# Nanobody variants against a Bacillota L,D-TPase catalytic domain-containing protein

The target was an L,D-TPase catalytic domain-containing protein from Bacillota.

Target sequence: MNPIPQRKIMIRRSSRQIELYDGNQLLACYPCAVGKNATPTPLGNYAVSTKVINPGGAFGTRWLGLSLPDYGIHGTNKPSSIGTQASLGCIRMHNHHVEALYNQVGVGTPVVITE

Starting nanobody: EVQLVESGGGVVQPGRSLRLSCAASGFRVSVGAMHWVRQAPGKGLEWIGNIWMSGRKKYNPSLKSLVTISRDDSTNTLYLQMNSLRAEDTAIYYCARQDFDGGFSLGDFDYWGKGTLVTVSS

In silico complex, binder last:
């Protein structure tokens, strides 16, 4: 495996923020929704496993699946939920934000979910 | 607008196999959860099984040996394969969609198809 500078997604569960890095450089920070207290977004080190355009419905315009099965970063049809603990564990973003993120990351991009 | 359209039903002899299709539009079958449910004449709804976005599946234990759920992401279509059909498998078969944004299964189905009738009769 060749070490190549690469992008990384950091999700701050307590502040409901998603950050995009290139190496140590912060490229963007977006508000997000995370899981409810009863169905919390699991902390951990993951990677983007799948990418889907226009998943529709509650998932909005983009889906970035995680290496954790059945979890992902996605858009929304409930934009008022952004910034809150509203999901069953996935990470929701405004559609225009997840569209931007989708274009800047690929399968294999590290995704770290912390407090 | 979300739509689910089941097809492939009809009259079939006992002991035969049948594959039902569920064509989806307005969303991707590869994201969220998809279910098959049936209702025999005069009976309540009976859950058959599901397939989750990861591809993992779960079946009603009483039907597990007789059915297989699959999907084709490229055609956005859900399938139910049924084998060794019996008269008691006569029912309206529905596909259903759950907009499930996490690893937990909660609540009712968000969208339903209109159903396709399967009659198992000699």

All structures and effects on binding were computed, not measured.

## Binder position 101 in CDR3 and position 28 in CDR1

Changing the binder's aspartate 101 to alanine (numbered sequentially along the chain) was predicted to destabilize the complex greatly. Asp101 had rested against target His74, Ser87 and Cys90, hydrogen-bonded to the backbone from Leu88 to Cys90, and formed a salt bridge with Arg92. The variant could not be placed reliably, suggesting that the carboxylate anchored this loop.

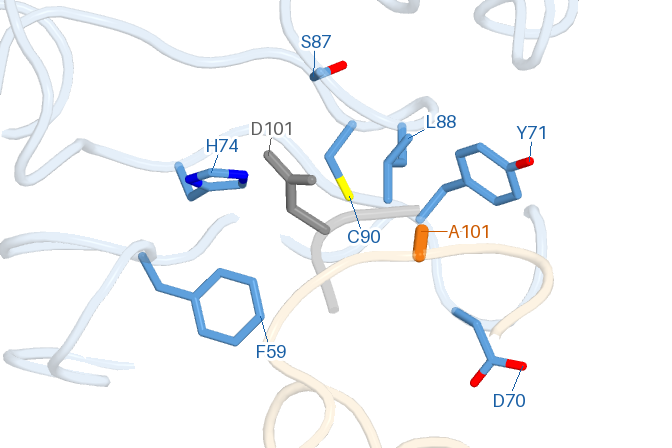
Binder aspartate 101 to alanine, with the old side chain gray, the new one orange and target residues, including His74, Leu88 and Cys90, blue. Each close-up shows one of several predicted models, with close polar atoms joined by dashes; the text follows the consensus of the predictions, so the two can differ.

The replacement of arginine 28 to serine was also predicted to destabilize the complex, so the starting nanobody remained the working design. Arg28 had lain against target Val52 and Pro55, sharing a backbone hydrogen bond with the latter. Serine gave no dependable binding geometry, perhaps partly because it covers less of this nonpolar surface.

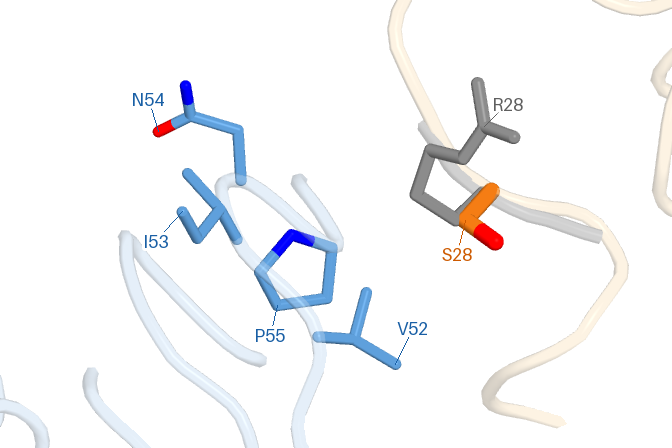
Binder arginine 28 to serine, beside target Val52 and Pro55.

## Around target Asp70 and Pro55

Converting tryptophan 52 to arginine in CDR2 was predicted to stabilize the complex, and this variant became the working design. Both side chains touched target Asp70, but arginine added a salt bridge, while binder Arg56 lost its own bridge to that residue. Position 52 may have been the better place from which to pair with this negative charge.

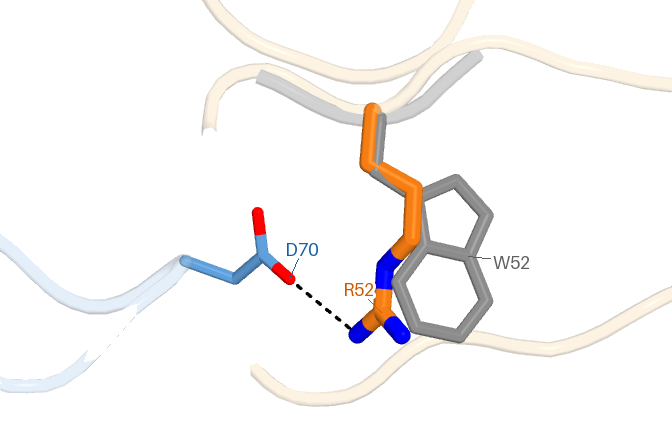
Binder tryptophan 52 to arginine, beside target Asp70.

A less stable complex was predicted for arginine 28 to glutamate. Glu28 retained the contacts with target Val52 and Pro55, including the backbone hydrogen bond, so these did not explain the result. Both serine and glutamate removed a positive charge, which may have mattered even without a salt bridge.

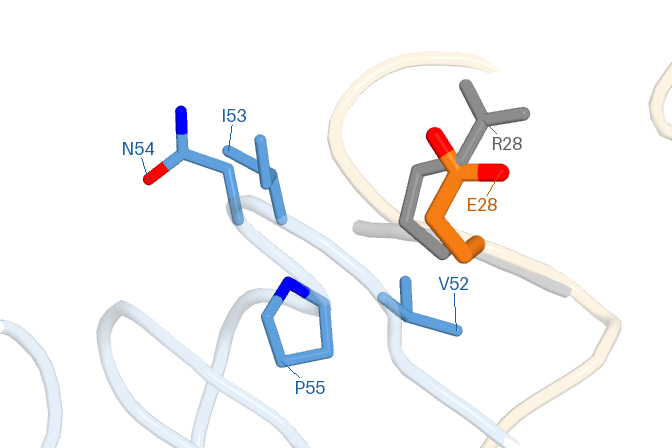
Binder arginine 28 to glutamate, near target Val52 and Pro55.

## The site around target His74, Cys90 and Arg92

Aspartate 101 to tryptophan was predicted to destabilize the complex severely. In the working design, Asp101 had kept its earlier interactions while also touching target Phe59 and hydrogen-bonding to His74. No reliable arrangement emerged with tryptophan, whose bulky, uncharged ring probably could not sustain this polar network.

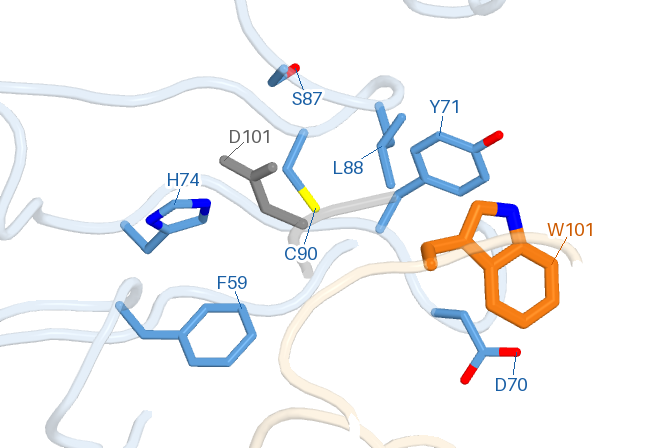
Binder aspartate 101 to tryptophan, overlaid on the earlier pose near target Phe59, His74 and Cys90.

A large predicted destabilization likewise followed aspartate 101 to tyrosine, and the binder's placement became uncertain. Tyrosine can form hydrogen bonds, but its hydroxyl sits far from the backbone and offers no negative charge to target Arg92.

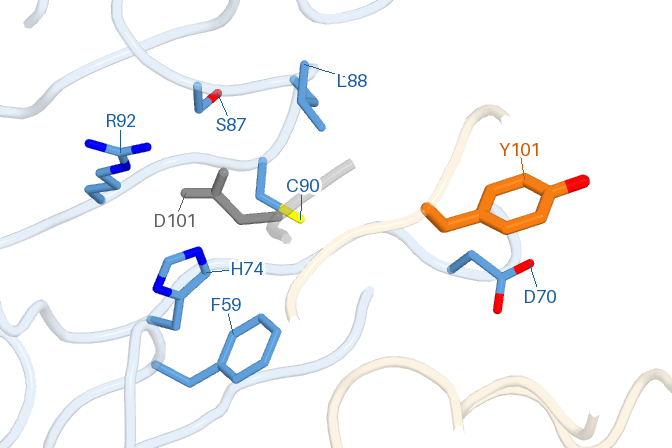
Binder aspartate 101 to tyrosine, overlaid on the earlier pose near target His74, Cys90 and Arg92.

The aspartate 101 to glycine variant was predicted to destabilize the complex sharply and had no well-defined binding mode. Since glycine adds no bulk, crowding alone could not account for the results at this position. The aspartate side chain itself appeared necessary.

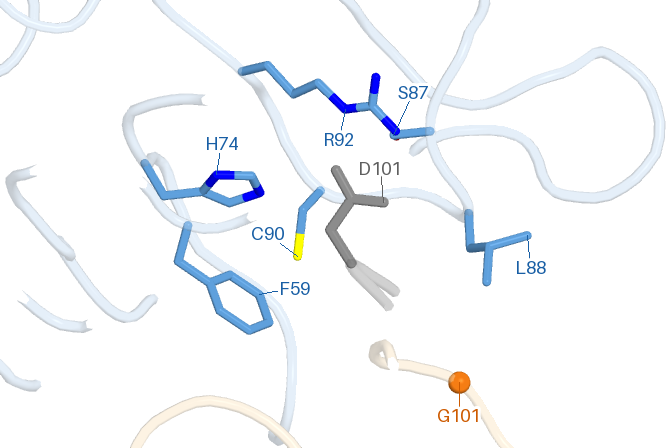
Binder aspartate 101 to glycine, overlaid on the earlier pose near target His74, Leu88 and Arg92.

## CDR2 and target Asp70

Shortening arginine 52 to alanine was predicted to destabilize the complex greatly. Arg52 had supplied both packing and a salt bridge at target Asp70. A methyl group has neither the reach nor the charge for that role, and the variant could not be positioned with confidence.

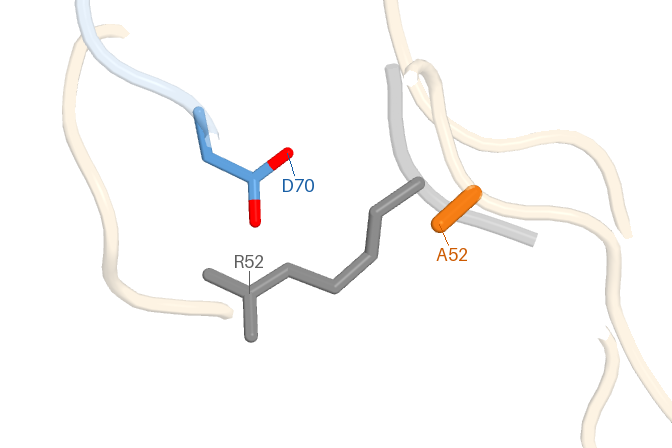
Binder arginine 52 to alanine, near target Asp70.

For arginine 52 to asparagine, the prediction was again strong destabilization, with no dependable pose. A short, neutral amide apparently could not substitute for arginine at target Asp70. Together with tryptophan, these variants suggested that a large side chain provided contact and a positive charge improved on it.

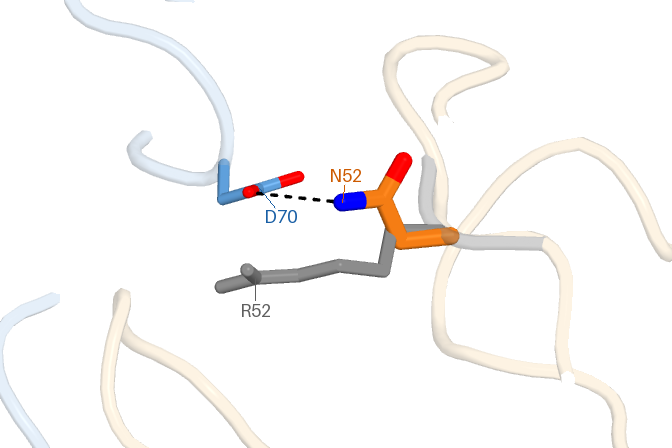
Binder arginine 52 to asparagine, near target Asp70.

## CDR3 and target Ala58

Changing aspartate 99 to valine was predicted to destabilize the complex severely. Asp99 had touched target Ala58 and hydrogen-bonded to its backbone. Valine's branched, nonpolar side chain cannot make that bond, which may explain why its binding geometry was unresolved.

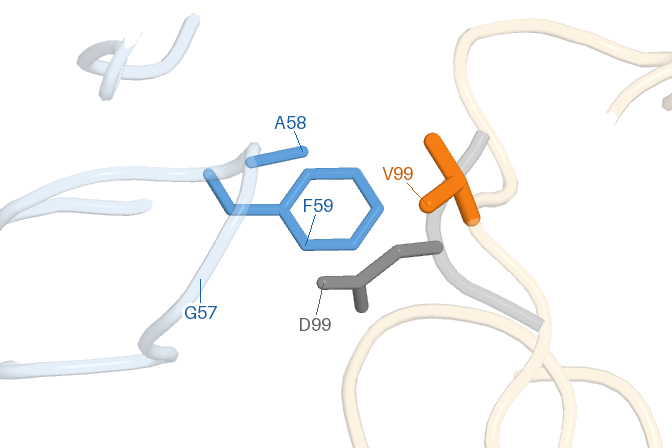
Binder aspartate 99 to valine, beside target Gly57, Ala58 and Phe59.

Aspartate 99 to tyrosine was predicted to destabilize the complex too, though less than valine. Tyr99 lay against target Ala58 and Phe59 without the hydrogen bond. Binder Arg97 and Leu106 gained contacts with target Phe59 and Leu88, respectively, while binder Arg52, Ser54 and Phe100 lost packing against target Asp70, Pro69 and Leu88. Aromatic contact may have partly offset the missing bond, but Asp99 was retained.

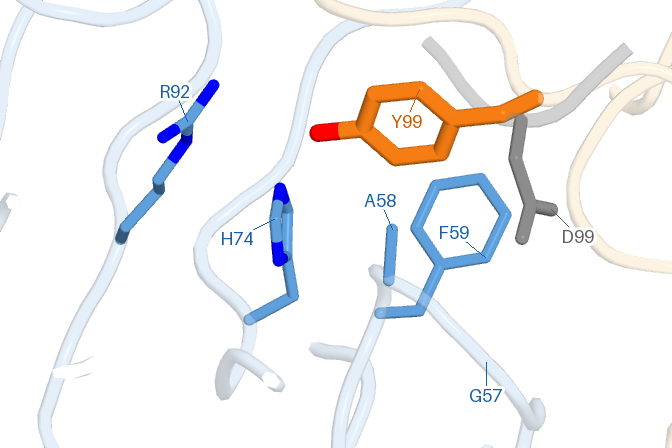
Binder aspartate 99 to tyrosine, with target Ala58, Phe59 and Arg92.

## CDR3 along target Leu88 to Cys90

Phenylalanine 100 to threonine was predicted to stabilize the complex greatly and joined Arg52 in the working design. Phe100 had rested on target Leu88, whereas Thr100 only grazed Leu88 and Phe59. Meanwhile, binder Phe104 and Leu106 gained contact with Leu88. The smaller residue may have let the rest of CDR3 settle more favorably against the target.

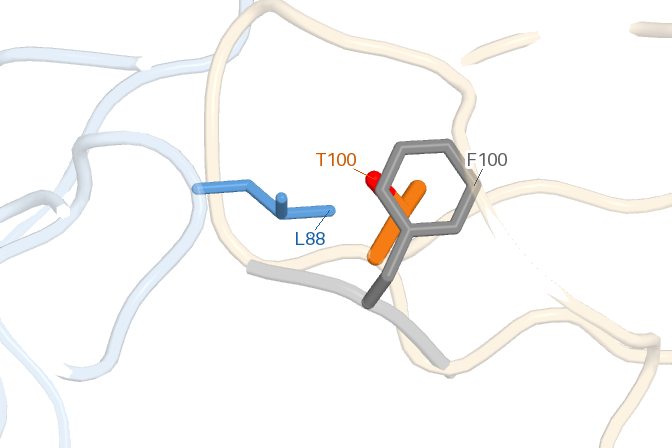
Binder phenylalanine 100 to threonine, beside target Leu88.

Exchanging glycine 103 to lysine left the predicted stability essentially unchanged, and the replacement was not kept. Gly103 had hydrogen-bonded through its backbone to target Tyr71; Lys103 instead touched Thr39 and made a backbone hydrogen bond with Leu88. Binder Met53 gained contact with target Phe59, but binder Ser54 and Phe104 lost packing against target Pro69 and Thr39, and Asp101 lost its hydrogen bond to target His74. Gains and losses seemed to cancel.

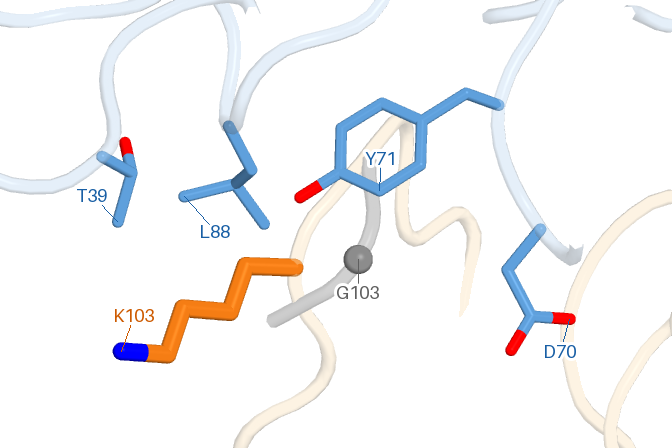
Binder glycine 103 to lysine, among target Thr39, Tyr71 and Leu88.

With aspartate 101 to asparagine, the complex was predicted to be far less stable, and no reliable placement was found. Asparagine nearly matches aspartate in size and can form hydrogen bonds, but it is neutral. This pointed to the charged carboxylate, which engaged target Arg92 and His74, as the feature missing from every replacement at this position.

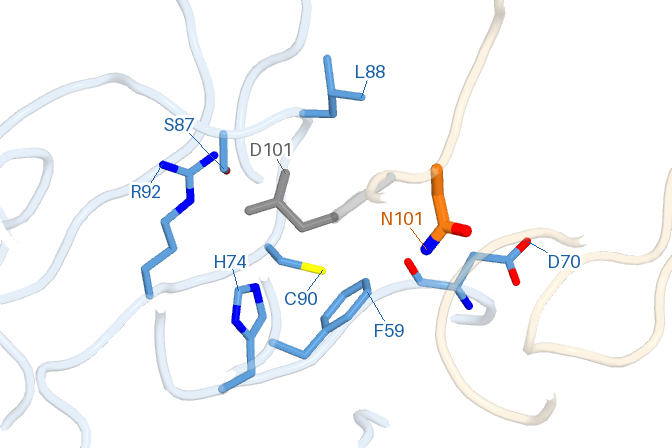
Binder aspartate 101 to asparagine, overlaid on the earlier pose near target His74, Cys90 and Arg92.

Leucine 106 to threonine was predicted to stabilize the complex and entered the working design. Leu106 had leaned on target Leu88, while Thr106 made no persistent target contact. Binder Met53, Ser54 and Asp99 gained packing against target Phe59, Asp70 and Gly57, respectively. Binder Asp99 and Phe104 lost contact with target Phe59 and Thr39, and Asp101 lost its backbone-to-backbone bond with target Leu88. The benefit may have been indirect, as these mixed changes did not clearly explain it.

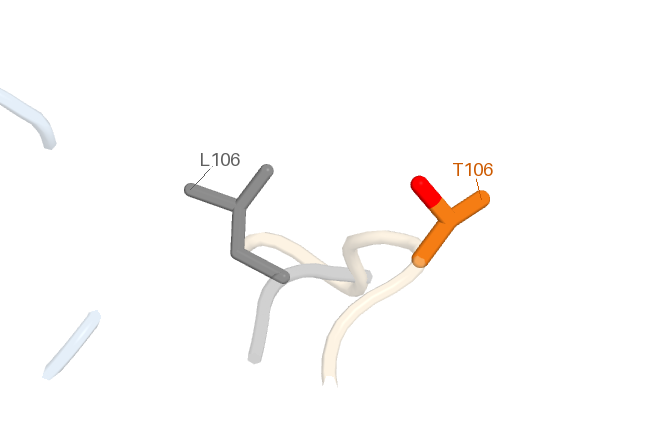
Binder leucine 106 to threonine, with the old binder overlaid on the new pose and no target residue close enough to draw.

Changing glycine 102 to threonine was predicted to destabilize the complex greatly. Gly102 had only brushed target Leu88, whereas Thr102 pressed against it and hydrogen-bonded to its backbone. Binder Phe104 regained contact with target Thr39, but both it and Ser54 lost packing against target Asp70. Glycine may have allowed a loop shape beside Asp101 that a branched residue could not adopt comfortably.

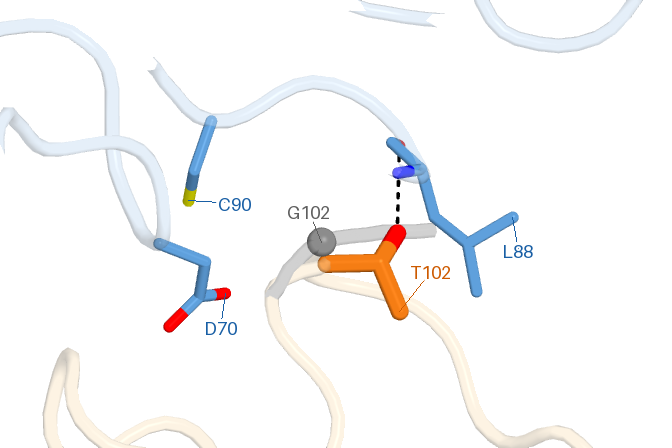
Binder glycine 102 to threonine, near target Asp70, Leu88 and Cys90.

## The whole interface

The best design combined tryptophan 52 to arginine, phenylalanine 100 to threonine and leucine 106 to threonine. It was predicted to form a far more stable complex than the starting nanobody, with a confidently modelled interface.

Final nanobody: EVQLVESGGGVVQPGRSLRLSCAASGFRVSVGAMHWVRQAPGKGLEWIGNIRMSGRKKYNPSLKSLVTISRDDSTNTLYLQMNSLRAEDTAIYYCARQDTDGGFSTGDFDYWGKGTLVTVSS

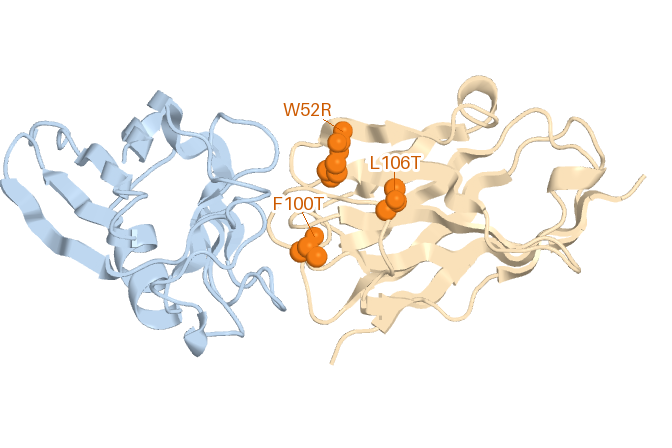
The final complex, with the target pale blue, the binder pale orange and side chains that differ from the start as orange spheres.

The predictions favored a binder anchored by Asp101, whose carboxylate engaged target His74 and Arg92 while its backbone paired with Gly89 and Cys90. They also favored a long, positive side chain at binder position 52 for target Asp70, aspartate at 99 for the backbone of target Ala58, and arginine at 28 against target Val52 and Pro55. Binder Val31 and Met53 covered target Phe59 and Trp63, and binder Ser54 hydrogen-bonded to target Asp70, although these three positions were never varied.

Around the anchor, the predictions preferred threonine to the larger hydrophobic residues at 100 and 106, and glycine to threonine at 102, while lysine at 103 made little difference. They argued against removing either CDR3 carboxylate at 99 or 101, shortening Arg52, or placing serine or glutamate at 28. Extra local contact was not enough to improve predicted stability, so each replacement was best judged across the whole interface.